The target is a DUF4315 family protein from Anaerolineaceae, possibly a single domain of it.

Target sequence: MNLNQLRKEKEQIQKRIQSLQEKLTDLESKETEMENSEILKTVRSLKLKPSQLDELLVRLKRNPFTEIHNIPTWEPEEDEDQ

Starting minibinder: SRKEIKIERLKRRYNNLEKEIEELKKRLAELKKKKSKDAKKEIAEVEYEIREAEVFKMYTQGQIMKVKNSS

Predicted complex (target, then binder):
Amino acid sequence: MNLNQLRKEKEQIQKRIQSLQEKLTDLESKETEMENSEILKTVRSLKLKPSQLDELLVRLKRNPFTEIHNIPTWEPEEDEDQ
Amino acid sequence: SRKEIKIERLKRRYNNLEKEIEELKKRLAELKKKKSKDAKKEIAEVEYEIREAEVFKMYTQGQIMKVKNSS
């Protein structure tokens, strides 16, 4: 193997690494989309009252980091039968 | 960068939700001109959909902020 062949092989490996990094970025973005879809389905299945949605919107406007998956803990059991 | 690509996709989702909210608000305005029972039911359904879309829009904005702050 000569120096030019070694440099060419390094360049090809670098291109492959870049391709794999781009794929990883796509997978991470898709993972986020799937997590958001699961949250959306969960929220819709609870059939939250309009007032609960209004309260959640207020909380999100004040704190963008509000954990939306906590909604069932807030509301479903105002009673104690569970 | 991966961070920038993720932010761009989240901004696209945010903008799509804004468009959905605008379309729902237009439909809501049209429905409010009617006085039938069917229109009243659909008004409540559209108002609920607007509330949901506004929640997910703000949630998406929060995700954008989290990504910007994460590294």

All structures and outcomes here are computed predictions, and none has been tested by experiment.

The first design puts G62->M into the starting binder, which serves as the template. G62, on the binder's second helix, only grazes target P64 and F65. The mutation severely compromises predicted affinity. No reliable pose emerges, perhaps because the helix lies too close to this target loop to admit a long side chain.

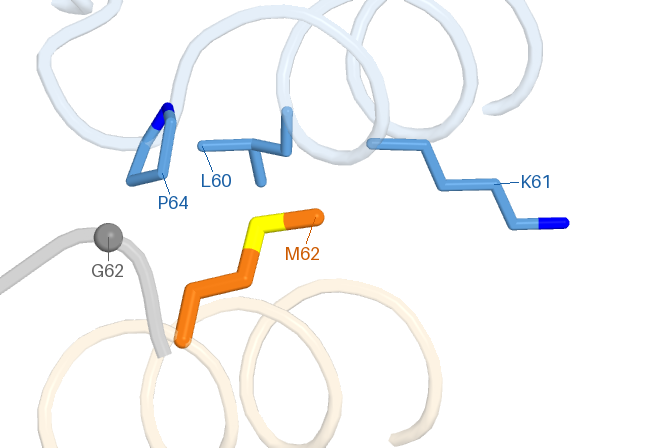
G62->M near target L60, K61 and P64, with the old side chain gray, the new one orange and target residues blue. In every panel, a dashed line is a polar contact in that particular model; only those that persist from model to model count as bonds in the text.

Next is R2->K/R51->W. R2, on the first helix, touches target T25 and pairs with E28, while R51, on the second, lies against target P50 and L53 and pairs with D54. This combination tends to worsen modelled binding greatly. The complex cannot be placed with confidence. Lysine keeps the charge whereas tryptophan drops it and adds bulk, so position 51 is the likelier, though unproven, cause.

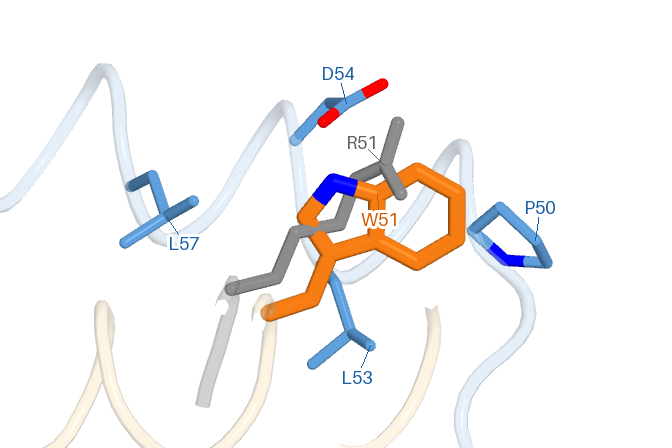
R51->W beside target P50, L53, D54 and L57.

R2->I alone replaces the arginine that meets target T25 and E28. Against the template, the variant roughly ties on predicted affinity. Isoleucine still touches T25 but cannot form the salt bridge, which suggests that this ion pair at the binder's tip is worth little.

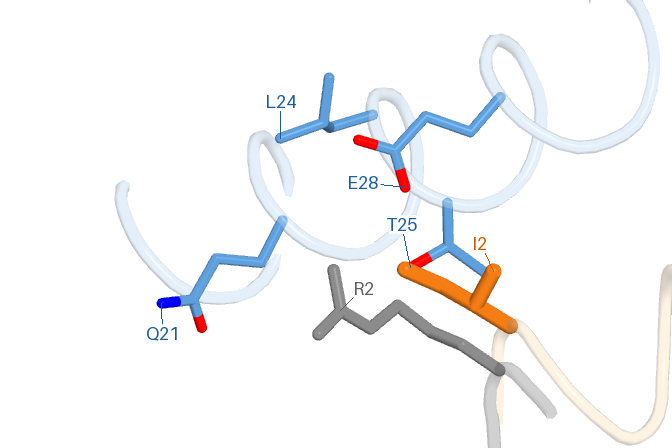
R2->I with target Q21, L24, T25 and E28.

I5->V shortens a first-helix side chain resting on target T25. The computed effect on binding is negligible. Valine hardly reaches T25, and binder R9 loses its salt bridge to target D26, so both contacts appear dispensable.

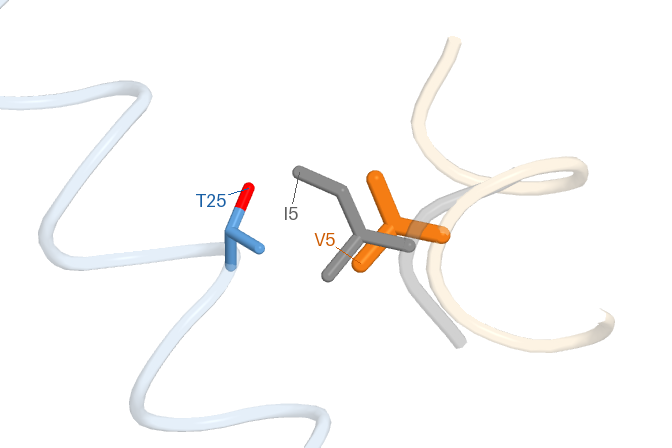
I5->V next to target T25.

R9->K alters that arginine directly, which besides pairing with target D26 touches and hydrogen-bonds to S29. The variant is expected to bind about as well as the template. Lysine keeps only the plain contact with S29, and binder V55 and Y59 lose touch with target L53 and L60, respectively. The polar bonds of R9 may gain little over bonds to water.

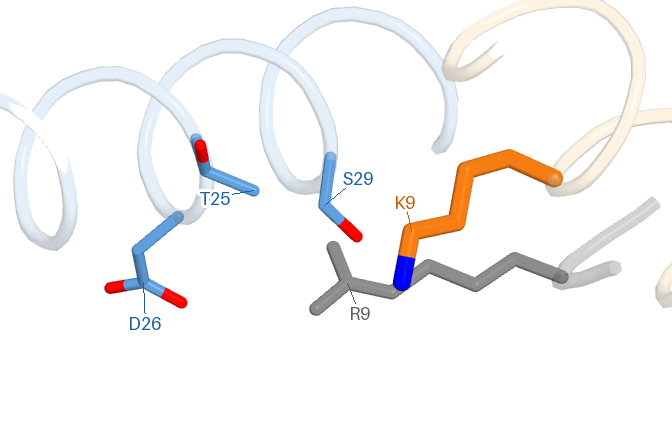
R9->K facing target T25, D26 and S29.

K66->A trims a lysine near the end of the second helix that leans on target F65 and pairs with E67. Should it be adopted, the target is predicted to be held about as tightly. Alanine still touches F65, and the lost ion pair, probably exposed to solvent, seems to matter little. The template remains the starting binder.

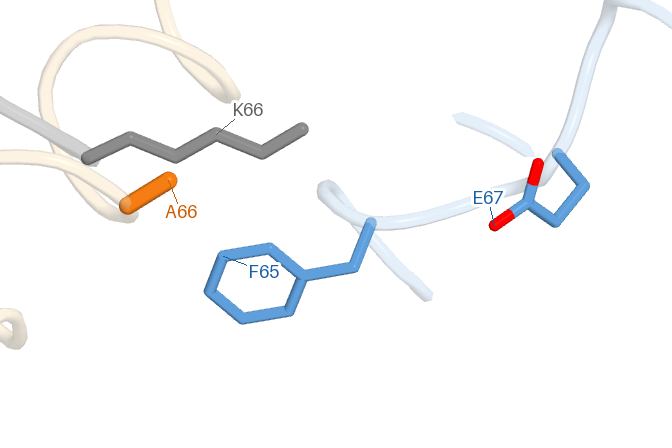
K66->A beside target F65 and E67.

R13->T/Y48->L changes both helices. R13 touches target N36, while Y48 lies against target L48, P50 and L53 and hydrogen-bonds to the L48 backbone. The double mutation compromises predicted affinity. Threonine makes no lasting contact, and leucine retains only L53. Losing the tyrosine's broad ring and backbone bond is a plausible cause, but the shorter residue at 13 may share the blame.

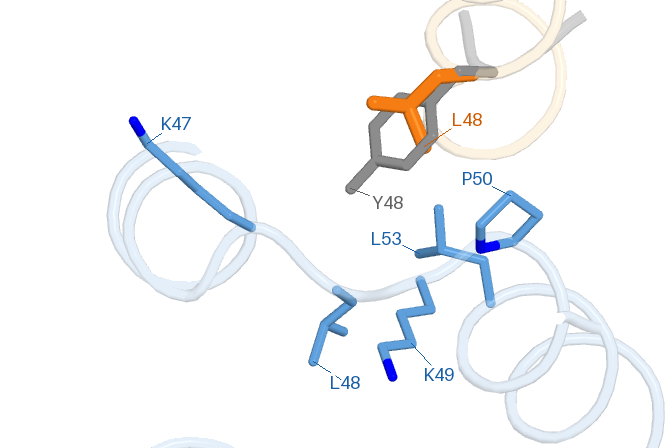
Y48->L among target K47, L48, K49, P50 and L53.

In R51->H/Y59->V, the arginine is the one that meets target P50, L53 and D54, and the tyrosine sits against target I39, L60 and I68. This pair tends to worsen binding in the model. Histidine keeps L53 and hydrogen-bonds to D54, but loses P50 and the salt bridge. Valine no longer reaches I68. Either a weaker polar link or a less filled hydrophobic patch could account for the decline.

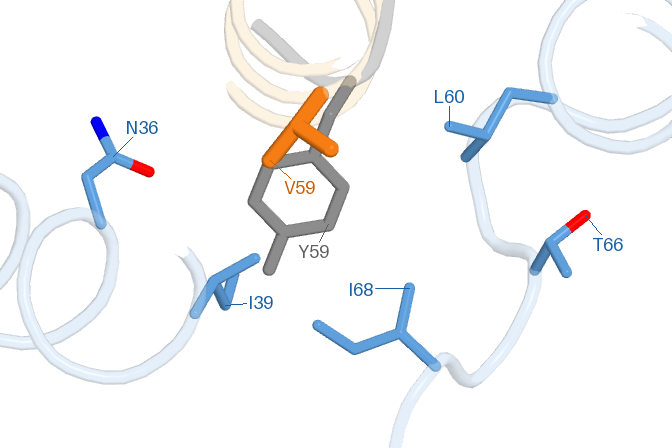
Y59->V with target N36, I39, L60, T66 and I68.

Y48->E/V55->I replaces the tyrosine at target L48, P50 and L53, along with a valine nestled among target L53, L56 and L57. Against the template, the variant loses heavily on predicted affinity. There is no dependable pose to inspect. Glutamate would bring a charge to a largely nonpolar patch, and isoleucine might crowd the leucines, but their effects cannot be separated.

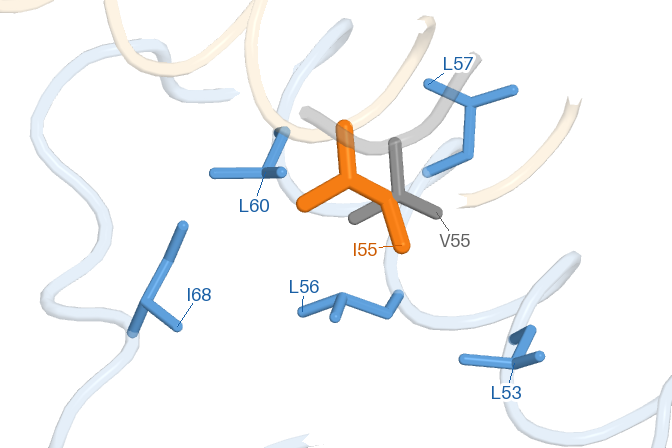
V55->I amid target L53, L56, L57, L60 and I68.

L17->F/E52->W introduces an aromatic ring on each helix. L17 has no consistent target contact, and E52 touches target L53 and pairs with R44. The computed effect on binding is favorable, and this design becomes the template. F17 reaches target L40, W52 spreads across target V43, R44, L48 and L53, and binder E49 takes over the salt bridge to R44. Binder R13 and Y59 also come to touch L40. The gain probably comes from burying more nonpolar surface while R44 keeps an acidic partner.

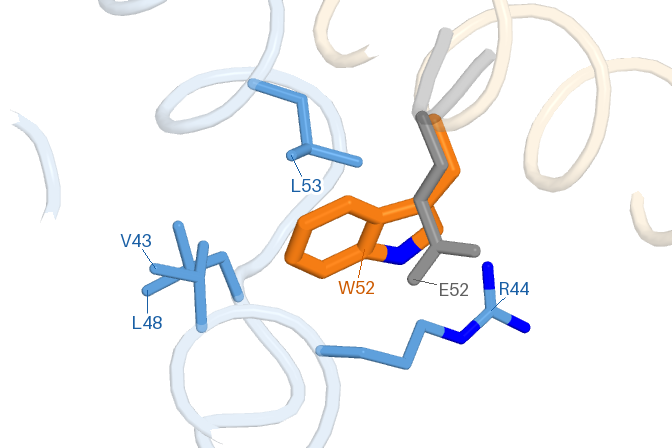
E52->W against target V43, R44, L48 and L53.

R2->M/K6->I returns to the start of the first helix, where R2 now hydrogen-bonds to target T25 and pairs with E28, and K6 touches target S29. The variant should, by prediction, bind about as well as the template. Methionine lies along T25 and E28, and isoleucine keeps S29. As with R2->I, positive charge appears optional at this end.

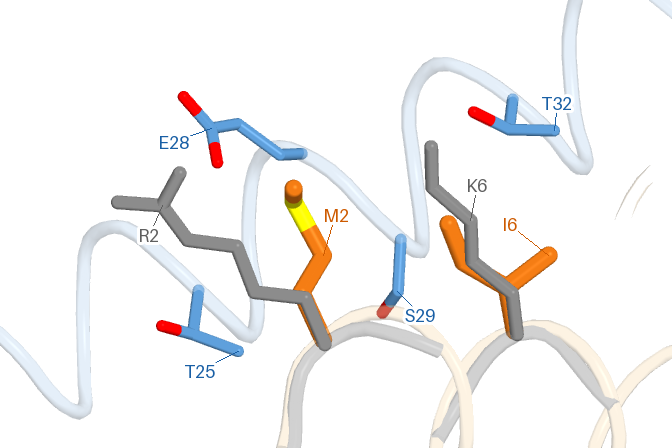
R2->M/K6->I opposite target T25, E28, S29 and T32.

W52->E restores the original glutamate while keeping F17, removing the ring that covers target V43, R44, L48 and L53. Should it be adopted, the target is expected to be held more weakly. Glutamate pairs with R44 but misses the other three residues. This single mutation shows that W52 contributes in its own right, probably because covering the hydrophobic patch is worth more than an ion pair from this position.

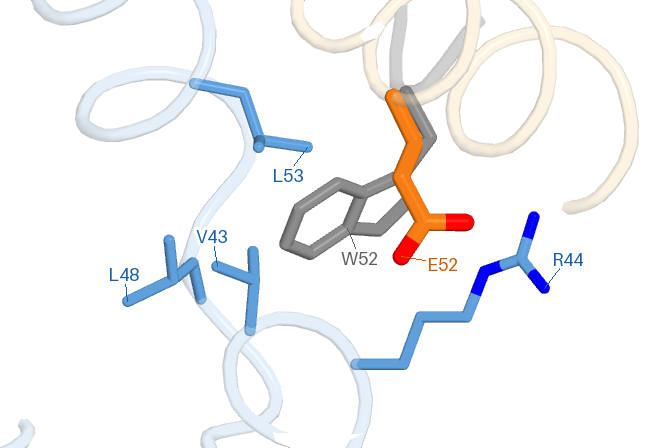
W52->E with target V43, R44, L48 and L53.

F17->I/W52->E removes both rings, the one on target L40 and the one spanning target V43, R44, L48 and L53. The double mutation compromises modelled affinity. Isoleucine has no stable contact, and glutamate keeps only R44 and L53. Since W52->E is harmful alone, the separate value of F17 remains unsettled.

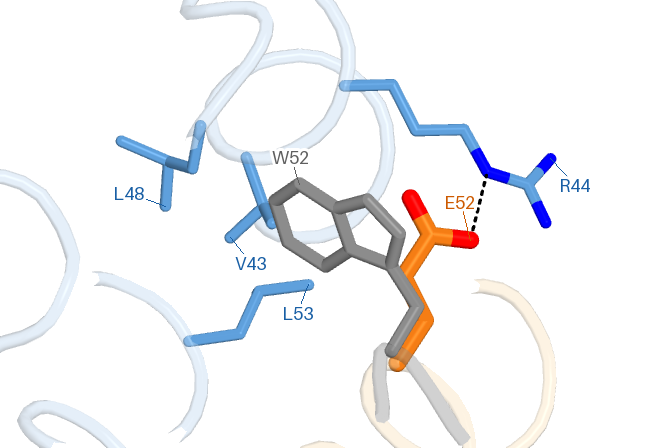
W52->E, from the design also carrying F17->I, near target V43, R44, L48 and L53.

Y48->I/W52->Q replaces neighboring aromatics on the second helix. Y48 bonds to the backbone of target L48 and touches P50 and L53, next to the patch under W52. This pairing tends to worsen predicted binding sharply. The binder shifts, isoleucine retains only P50, and glutamine only V43 and L53. On the other helix, R9 loses target D26, S29 and E33. The two rings may together anchor the whole pose.

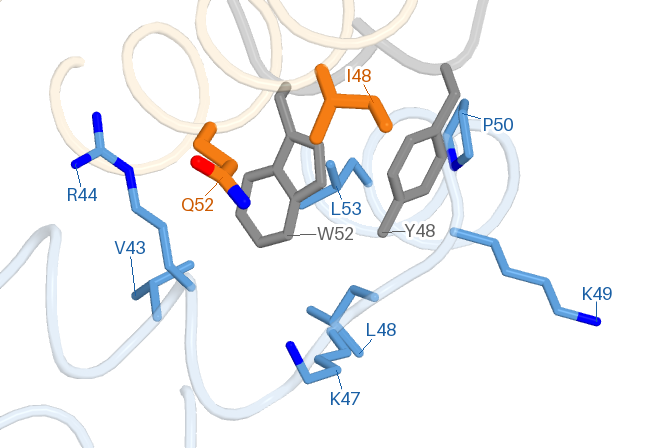
Y48->I/W52->Q with target V43, R44, K47, L48, K49, P50 and L53.

E49->W replaces the second-helix glutamate that now pairs with target R44. Against the template, the variant loses by a wide margin on computed affinity. Tryptophan contacts target L40 and R44, but the pose moves, and binder R2 and R9 lose their salt bridges while R12 and R13 form new ones. R44 may need its acidic partner, or another large ring may not fit beside W52.

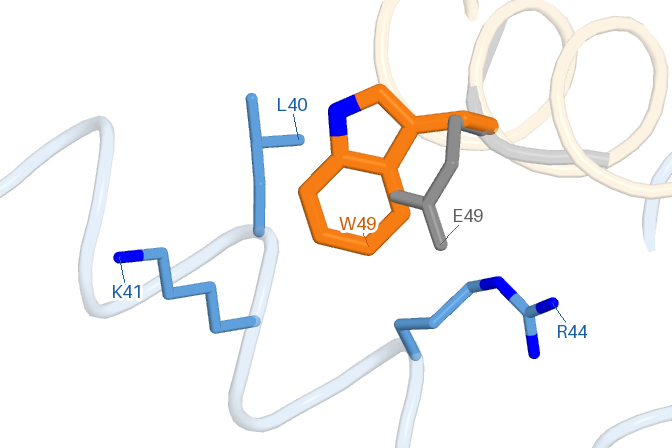
E49->W near target L40, K41 and R44, with the old binder laid onto the new pose.

R13->Q changes a first-helix arginine that hydrogen-bonds to the backbone of target E33 and touches S37 and L40. The predicted effect on binding is favorable, and this design becomes the template. Glutamine keeps the backbone bond, lies against E33 and adds hydrogen bonds to target N36 and S37. Nearby, binder K6, R9 and L10 gain contacts with target E28, E33 and T32, respectively. An amide that both donates and accepts hydrogen bonds seems to suit this polar patch, with a reach that the threonine tried earlier lacks.

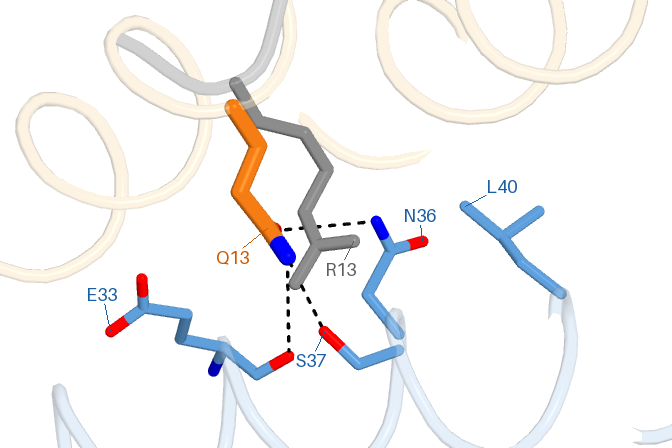
R13->Q among target E33, N36, S37 and L40.

L10->N/M58->Q makes a position on each helix polar. L10 rests on target T32 and N36, and M58 on target L57, L60 and K61. The variant is expected to bind less tightly than the template. Asparagine hydrogen-bonds to N36 but loses T32, while glutamine keeps all three of the methionine's neighbors. Partly burying amides in place of nonpolar side chains probably costs more than the new bond repays, though neither mutation is tested alone.

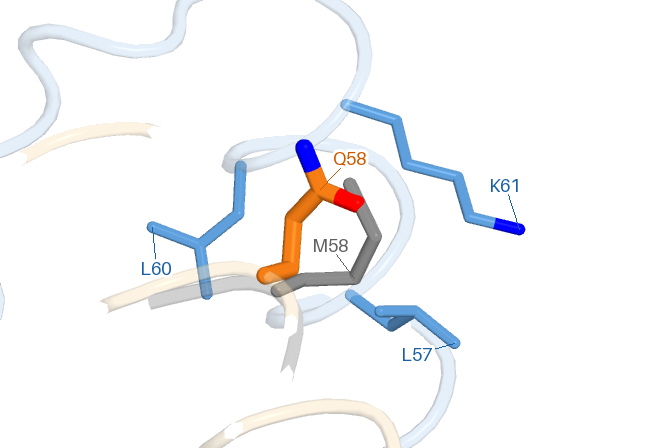
M58->Q against target L57, L60 and K61.

The best design overall carries R13->Q/L17->F/E52->W. It is predicted to bind far better than the starting binder, with a confidently modelled interface.

Final sequence: SRKEIKIERLKRQYNNFEKEIEELKKRLAELKKKKSKDAKKEIAEVEYEIRWAEVFKMYTQGQIMKVKNSS

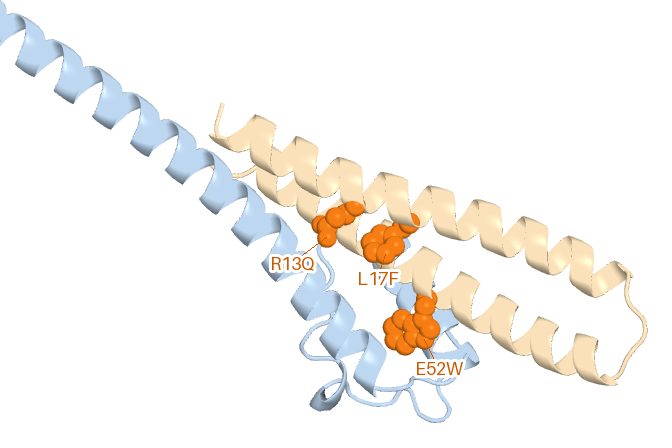
The final complex, with the target pale blue, the binder pale orange and the side chains that differ from the start as orange spheres.

The predictions favor a binder whose second helix covers the target's hydrophobic surface. The clearest preference is tryptophan at 52, over target V43, R44, L48 and L53, with glutamate at 49 to pair with R44. Evidence from double mutations also supports keeping Y48 for its ring and its bond to the target L48 backbone, R51 opposite target D54, and nonpolar or aromatic side chains at 55, 58 and 59 against target L56, L57, L60 and I68. Position 62 is best left as glycine.

On the first helix, the predictions favor glutamine at 13 for hydrogen bonds to target E33, N36 and S37. Leucine at 10 and phenylalanine at 17, the latter on target L40, are reasonable to keep, although neither is isolated. Positions 2, 5, 6 and 9, like 66 at the far end, tolerate the substitutions that leave predicted binding unchanged here, so their contacts look secondary. The changes to avoid are bulk at 49 or 62, smaller or charged replacements for the aromatics at 48 and 52, and probably polar residues at 10 and 58 together.